Designing a minibinder against a Sinomonas Hpt domain

The target, an Hpt domain-containing protein from Sinomonas, posed a problem of mixed chemistry. Its helices presented nonpolar side chains alongside acidic and basic ones, so a binder had to cover greasy surface while accommodating nearby charges.

Target sequence: MTGVLPIIELGRLEALARDLDSWDDVLDFAGKFLQLLPARLGAITAALQKDDQEAAHIALVSLAASSGAVGALQLEHDARLADQEVRAGRMGEARGWSPGLRDDAVKLKAALEALLRPF

Starting binder, 79 residues: MEIIEDIINAIFEFFISMFKLKVSSSSPSSSTSSSTVRLYFKAFQRIMRNVFEKYDFDEEEFDKVMHKKYFDFKAFFKR

Modelled complex:
């Protein structure tokens, strides 16, 4: 797990398609995830800047869970590491994760858009 | 400082918001709505079991909250 994590693990999307019995629903799910992601990262950054440990924890766990659901393994991993800093009370270190989470999101957006509509 | 119910609620609300457009129920088969709702909740349950395993939540509290969310999920899609 400490090696190179994929930006998207297609097996997770395929599992969700099997659960929902619809690939179109999975693609819509992923698209909505991307649509909401900037606001979610903004809320995380805001919570971290206010030293709101509880709000940051809740938001980071939610981000990690939903990232895992769409196969965004790098984003899931990094959100979990940022949350470890929050749980330890190391809010300064946790704030340092915000740029990395945004970078993960940019890479994820590019990868998912290529998967959904190459053009 | 884990607030298990608040975490489950945050994930639940995100999941519901992502499926809102699919609940428009203009489907040619009206019976697919209840089947579809069950499939969506099963997906939510699988996602939450993964969260449970990764965050070492108290099992009794987790199960209690998930049971409550099942009824909330059904109520949401009946409207």
């Amino acid at each position: 797990m400490t090696g190179v994590l994929p930006i998207i693990e297609l097996g997770r999307l395929e599992a969700l398609a099997r659960d929902l019995d619809s690939w179109d629903d999975v693609l819509d799910f992923a698209g909505k995830f991307l649509q909401l992601l900037p606001a979610r990262l903004g809320a995380i950054t805001a919570a971290l800047q206010k030293d709101d440990q509880e709000a940051a924890h809740i938001a980071l766990v939610s981000l990690a869970a939903s990232s895992g659901a769409v196969g965004a393994l790098q984003l899931e991993h990094d959100a979990r590491l940022a949350d470890q800093e929050v749980r330890a009370g190391r809010m300064g270190e946790a704030r340092g994760w915000s740029p990395g989470l945004r970078d993960d999101a940019v890479k994820l957006k590019a990868a998912l858009e290529a998967l959904l509509r190459p053009f | 400082m884990e607030i298990i119910e608040d975490i489950i609620n945050a994930i639940f609300e995100f999941f519901i918001s992502m499926f809102k457009l699919k609940v428009s129920s203009s489907s040619p088969s009206s019976s697919t709505s209840s089947s579809t709702v069950r499939l969506y909740f099963k997906a939510f349950q699988r996602i939450m079991r993964n969260v449970f395993e990764k965050y070492d939540f108290d099992e009794e509290e987790f199960d209690k909250v998930m049971h409550k969310k099942y009824f909330d999920f059904k109520a949401f899609f009946k409207r």

Nothing here was measured: all structures were predicted, and each outcome reflects a computed assessment of the interface. Each step applied substitutions to the parent, the best binder so far.

Step 1. F14L+M18A+R46M scored below the parent. In the binder's first helix, the smaller L14 lost target F33 and S66, and A18 also lost F33. In its second helix, M46 touched target L16 and D19 but could not keep arginine's salt bridge to D19. Thinner packing and the lost charge pair may both have contributed.

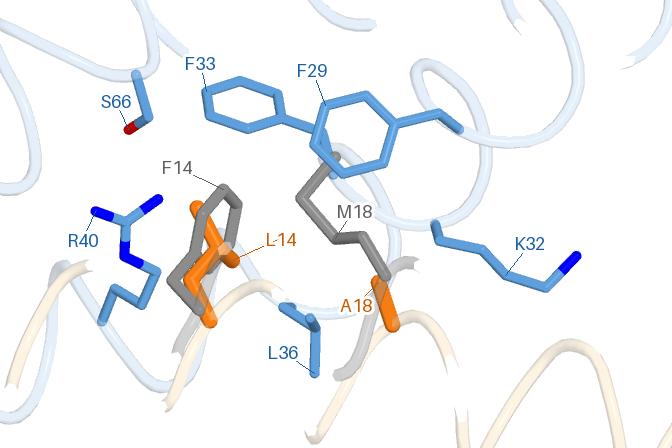
F14L and M18A near target F29, F33 and L36, with old side chains in gray, new ones in orange and target residues in blue. These views use one predicted model apiece and draw its polar contacts as dashes; only those that persist from model to model count as bonds in the text.

Step 2. I7Y+Y40F scored far below the parent. Binder I7 had rested against target H57, I58 and V61, while binder Y40 had touched target L20 and hydrogen-bonded to D25. The variant could not be placed reliably on the target, so crowding at position 7 and the missing hydroxyl at 40 were only possible explanations.

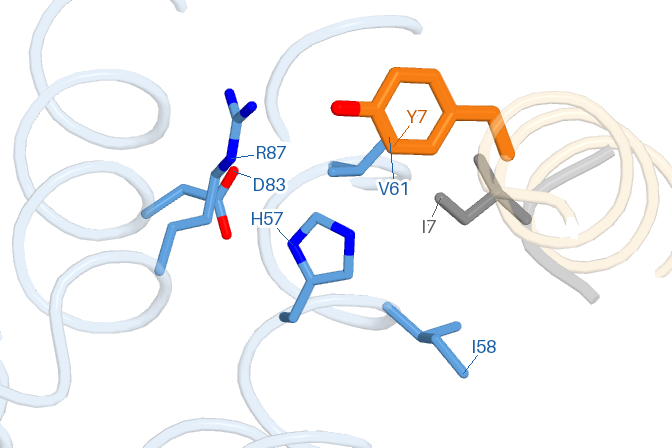
I7Y beside target H57, I58 and V61.

Step 3. D6K+A10D+F76R came out about level with the parent, which was retained. Binder K6 turned a like-charge pairing with target E54 into a salt bridge, and binder D10 hydrogen-bonded to target S62. Position 76, in the third helix, made no lasting contact. The contacts did not explain why the new bonds brought no net gain.

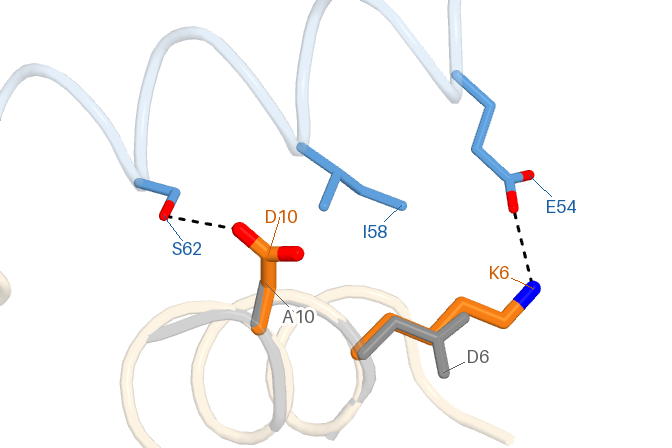
D6K and A10D with target E54, I58 and S62.

Step 4. The pair I7A+Y55F scored below the parent. Alanine at binder position 7 kept target V61 but no longer reached H57 or I58. Binder F55 likewise kept V61 while losing target R80. Both substitutions removed atoms, probably leaving this end of the site less well covered.

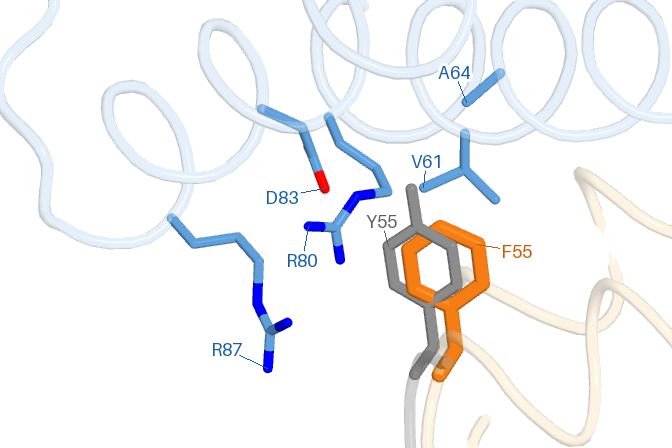
Y55F near target V61 and R80.

Step 5. With Y40K+A43N, the binder fell far below the parent. Its Y40 had contacted target L20 and D25, and its A43 had lain against target D19. Two more polar side chains may have suited this partly greasy patch poorly, but the predicted complex was too uncertain to show their contacts.

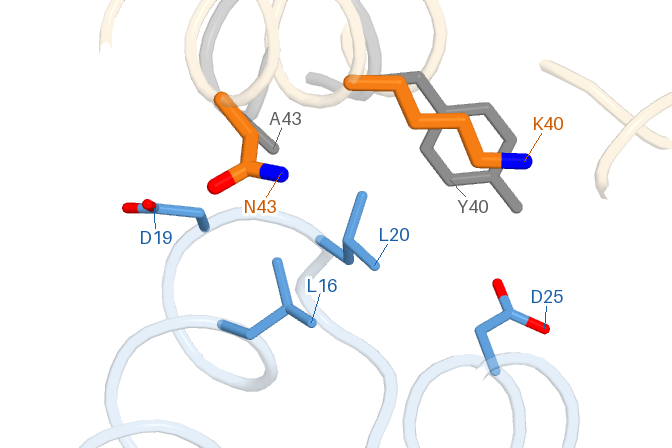
Y40K and A43N near target D19, L20 and D25.

Step 6. D6K+M18L+A43I scored above the parent and replaced it. Binder K6 again paired with target E54, and binder L18 kept target F29 and K32 while exchanging F33 for L36. Binder I43 reached target L20 and F29, where alanine had touched only D19. Binder S17 and L21 also gained target L36. Fuller nonpolar packing plausibly helped, though no substitution was tested alone.

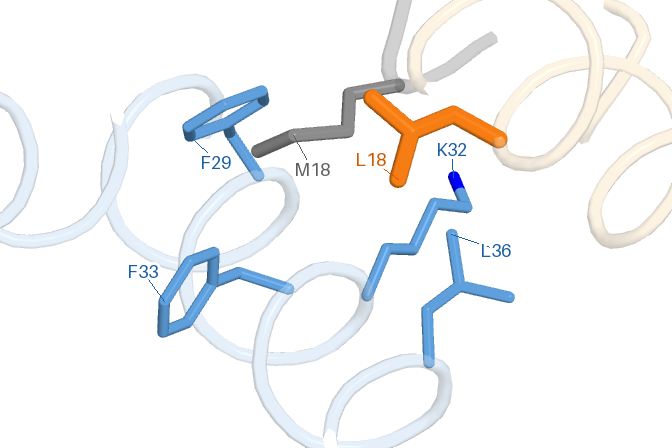
M18L among target F29, K32, F33 and L36.

Step 7. K42F+R46L made little difference, and the parent stayed. Binder K42 had hydrogen-bonded to the backbone of target D19, and binder R46 had paired with its side chain. Both bonds disappeared, but F42 lay against target L16, D19 and L20, and L46 kept L16. Added packing may have offset the polar losses.

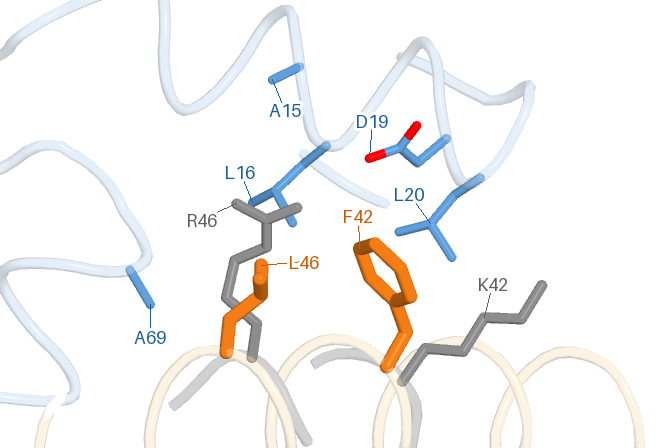
K42F and R46L near target L16, D19 and L20.

Step 8. A10D+F77M scored above the parent and was carried forward. Binder A10 had only grazed target I58 and S62, whereas aspartate lay against I58 and hydrogen-bonded to S62, a natural partner for a carboxylate. Binder position 77 had no persistent contact before or after. D10 was the likelier contributor, although it had also been part of the neutral step 3.

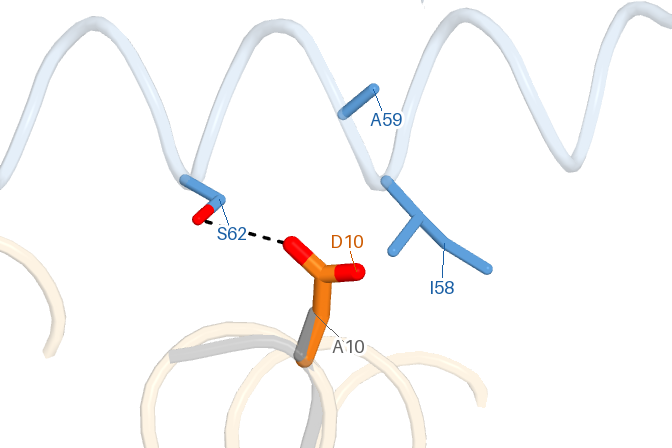
A10D beside target I58 and S62.

Step 9. L18Q+I47N dropped far below the parent. Binder Q18 kept leucine's neighbours and added target F33 and a hydrogen bond to the backbone of F29, but it placed an amide among greasy side chains. Binder N47 only brushed target A65 and S66, where isoleucine had packed. Burying a polar group costs hydration, which one new bond may not repay.

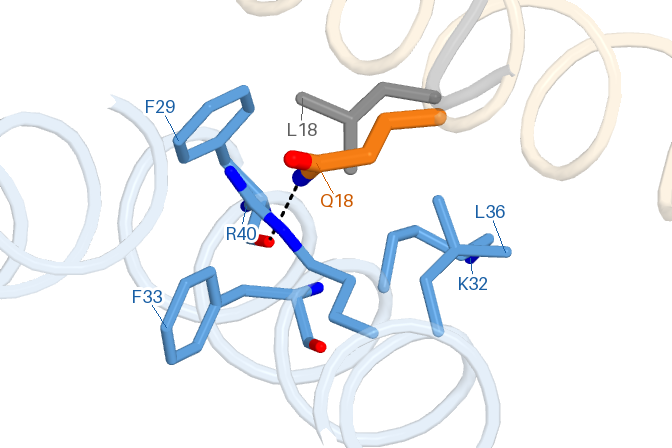
L18Q among target F29, K32, F33 and L36.

Step 10. L39V+N50I scored above the parent and succeeded it. Binder V39 preserved leucine's contacts with target L20 and D25. Binder I50 gave up a hydrogen bond to the backbone of target A65 but spread across A65, G68 and A69. Such small residues leave a shallow surface that probably suited a branched hydrocarbon.

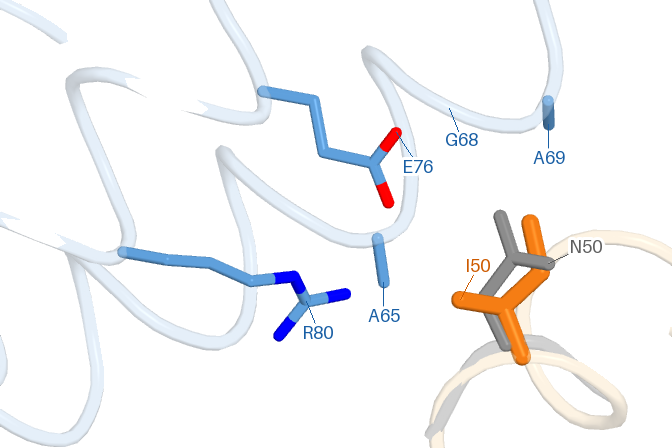
I50 replacing N50 against target A65, G68 and A69.

Step 11. I11E+K22N+I43W was predicted to hurt. Binder E11 gained a salt bridge to target R40 and a hydrogen bond to S62, while binder N22 largely withdrew from target K32. Binder W43 traded target L20 for L16, A69 and V70. Meanwhile binder D10 lost its bond to S62, and binder F14 lost target F33 and L36, suggesting that new contacts had displaced useful ones.

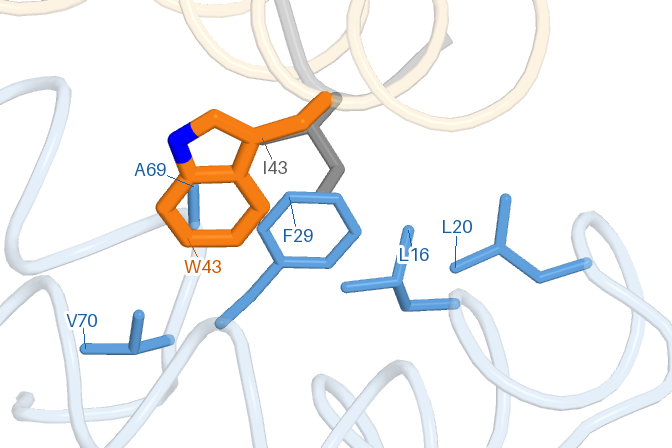
I43W near target L16, L20, F29, A69 and V70.

Step 12. I3K+V39A scored below the parent. Binder I3 had covered target E54, H57 and I58, but lysine only skimmed H57 and formed no salt bridge with E54. Binder A39 scarcely reached target L20 and D25. Both helices thus lost packing, the likely source of the decline.

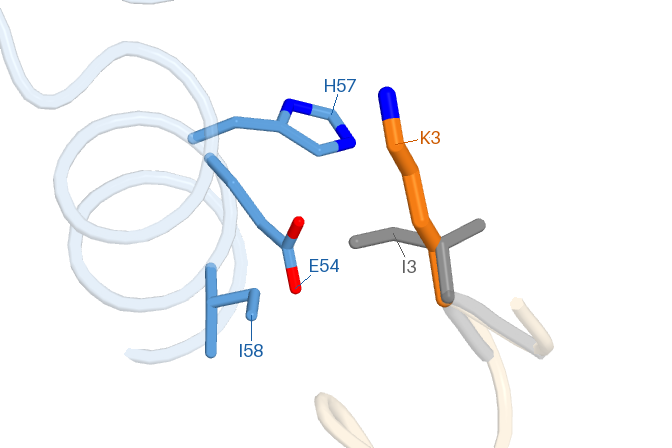
I3K near target E54, H57 and I58.

Step 13. The combination K22H+V39W+I50Q also scored below the parent. Binder H22 still touched target K32, and binder W39 added target V26 to valine's contacts. Binder Q50, however, made only glancing contact with target A65, G68, A69 and their neighbours. Losing isoleucine's close fit was a plausible cause, though tryptophan's bulk could also have mattered.

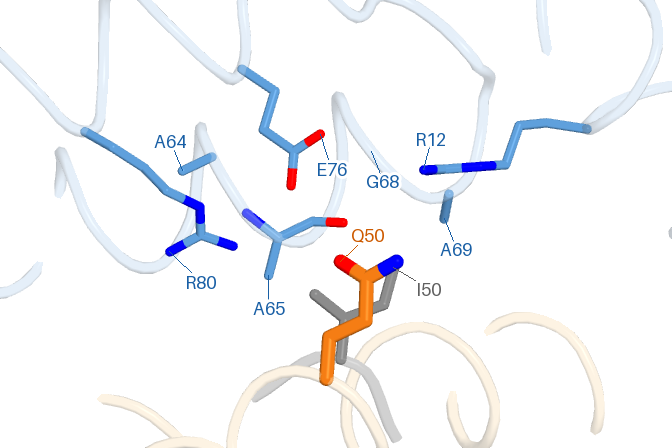
I50Q near target A65, G68 and A69.

Step 14. Y40F+R46Q was predicted to hurt. In this parent, binder Y40 hydrogen-bonded to target D28, which phenylalanine could not do. Binder Q46 kept target L16 but reduced the salt bridge with D19 to a neutral hydrogen bond. Unlike step 7, this step added no packing that might compensate.

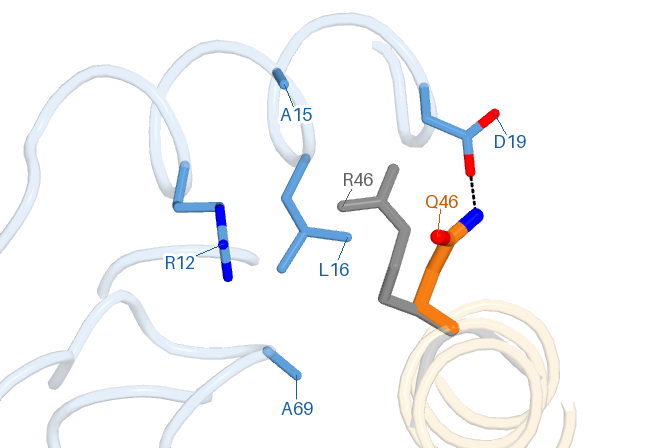
R46Q beside target L16 and D19.

Step 15. K6I+F14Y+L21V landed far below the parent. Binder I6 kept target I58 but forfeited the salt bridge to E54. Binder Y14 lost target F33, perhaps because its hydroxyl fitted poorly there. The shorter binder V21 lost target Q35 and L36, and binder S17 lost L36 too. The first helix had shed contacts along much of its length.

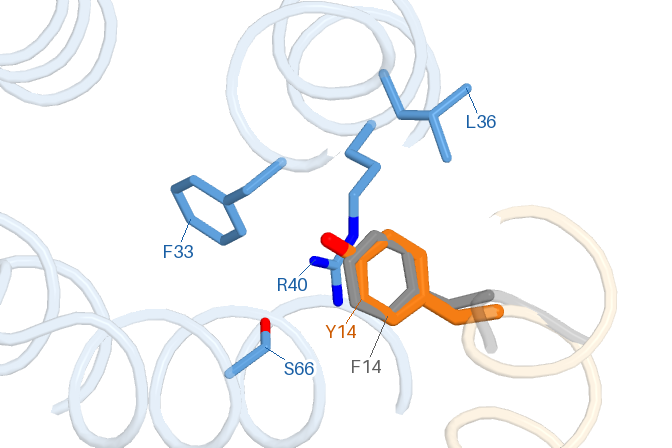
F14Y among target F33, L36, R40 and S66.

Step 16. L21D+I43V scored below the parent. Binder D21 formed a salt bridge with target K32 but abandoned Q35 and L36, and binder L18 also slipped off L36. Binder V43 retained target L20 and F29. An exposed charge pair was probably poor compensation for uncovering a leucine.

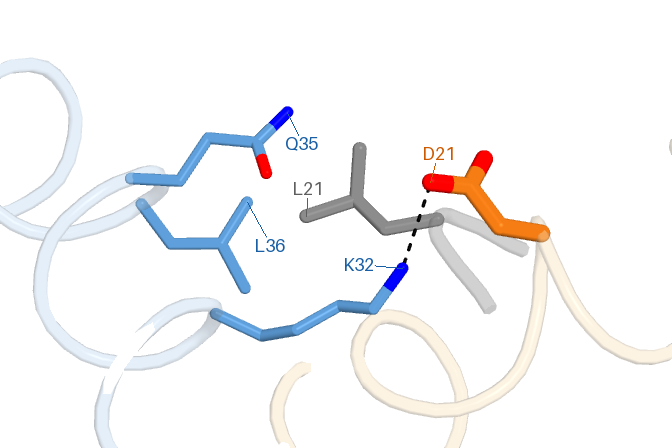
L21D near target K32, Q35 and L36.

Step 17. For I7F+K54Y, the prediction was that the pair would hurt. Binder Y54 removed a like-charge pairing with target R80, added packing, and hydrogen-bonded to target E76 and the backbone of A64. Binder F7 kept target I58 and V61, but nearby binder I3 lost target E54 and H57. The larger ring at position 7 may have shifted the helix and masked any benefit from Y54.

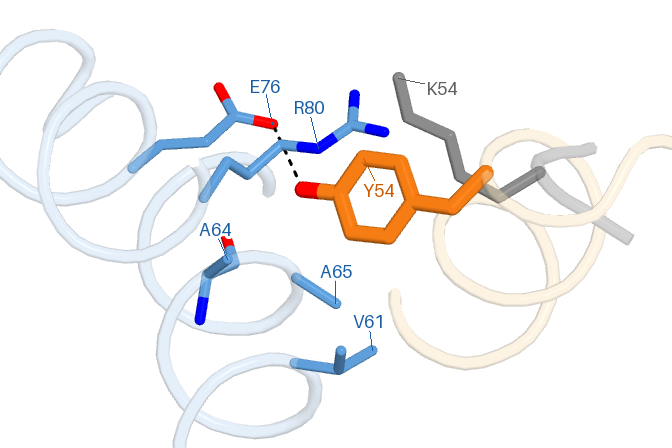
K54Y near target A64, E76 and R80.

Step 18. S25E+S35K+V39T scored above the parent and became the new one. Binder S25 had hardly reached target K32, whereas glutamate formed a salt bridge with it, despite lying near target D28. Binder K35 paired with target D25, where serine had made no lasting contact. Binder T39, similar in shape to valine, kept its packing and added a hydrogen bond to D25. The gain probably came from adding polar partners without sacrificing packing.

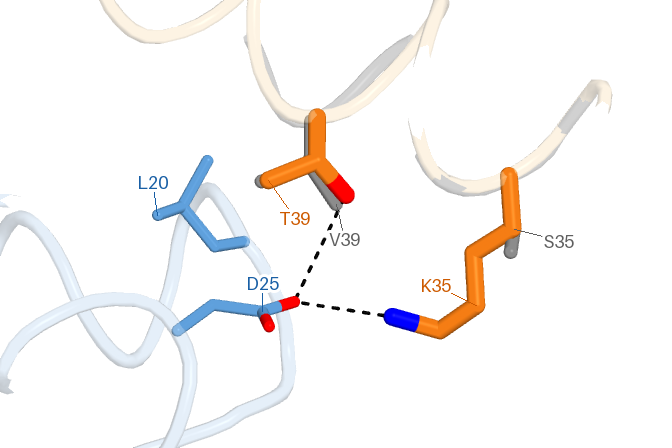
V39T and S35K beside target L20 and D25.

Step 19. V23K+K74V scored below the parent. Neither binder position contacted the target consistently, before or after. Elsewhere, binder F14 lost target S66, binder F14 and F15 gained target F29, and binder K22 paired with target D28. These shifts did not clearly explain the outcome.

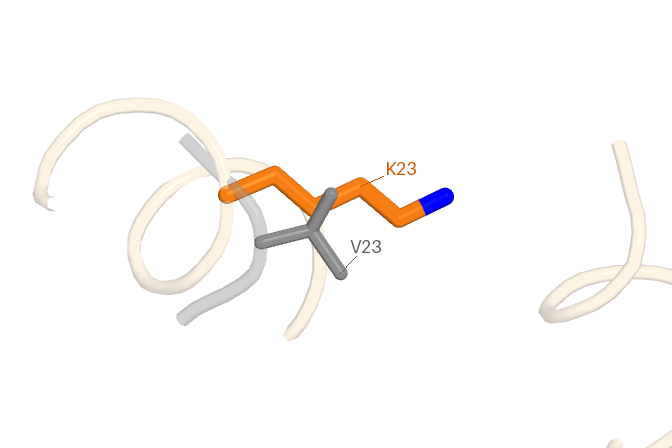
V23K, with no target residue close enough to be drawn.

The best design was the one from step 18, which scored far above the start and had a confidently predicted interface. It carried D6K+A10D+M18L+S25E+S35K+L39T+A43I+N50I+F77M.

Final binder: MEIIEKIINDIFEFFISLFKLKVSESSPSSSTSSKTVRTYFKIFQRIMRIVFEKYDFDEEEFDKVMHKKYFDFKAFMKR

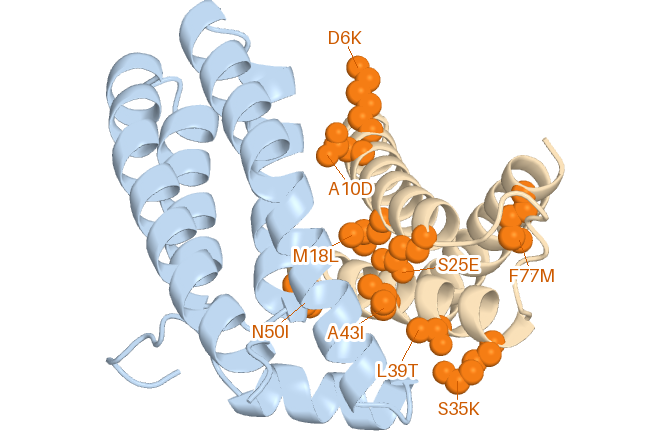
The final complex, with the target in pale blue, the binder in pale orange and side chains that differ from the start as orange spheres.

The predictions favored a binder with two helices covering the target's nonpolar surface, although grouped substitutions left each position's share uncertain. On the first helix, they favored isoleucines at 3 and 7 over the target's H57, I58 and V61 patch, and F14, L18 and L21 over its F29, F33 and L36 patch. On the second, they favored branched hydrocarbons: I43 against target L20 and F29, I47 against target A65 and S66, and I50 across target A65, G68 and A69.

Around that core, the favored polar side chains matched specific partners: binder K6 with target E54, D10 with target S62, E25 with target K32, K35 and T39 with target D25, and Y40 with target D28. Binder K42 and R46 engaged target D19, though a nonpolar pair did about as well.

The predictions argued against shrinking core side chains, adding large rings at binder positions 7 or 43, and putting polar groups at 18, 21, 47 or 50. New salt bridges and hydrogen bonds appeared most useful when the existing packing survived.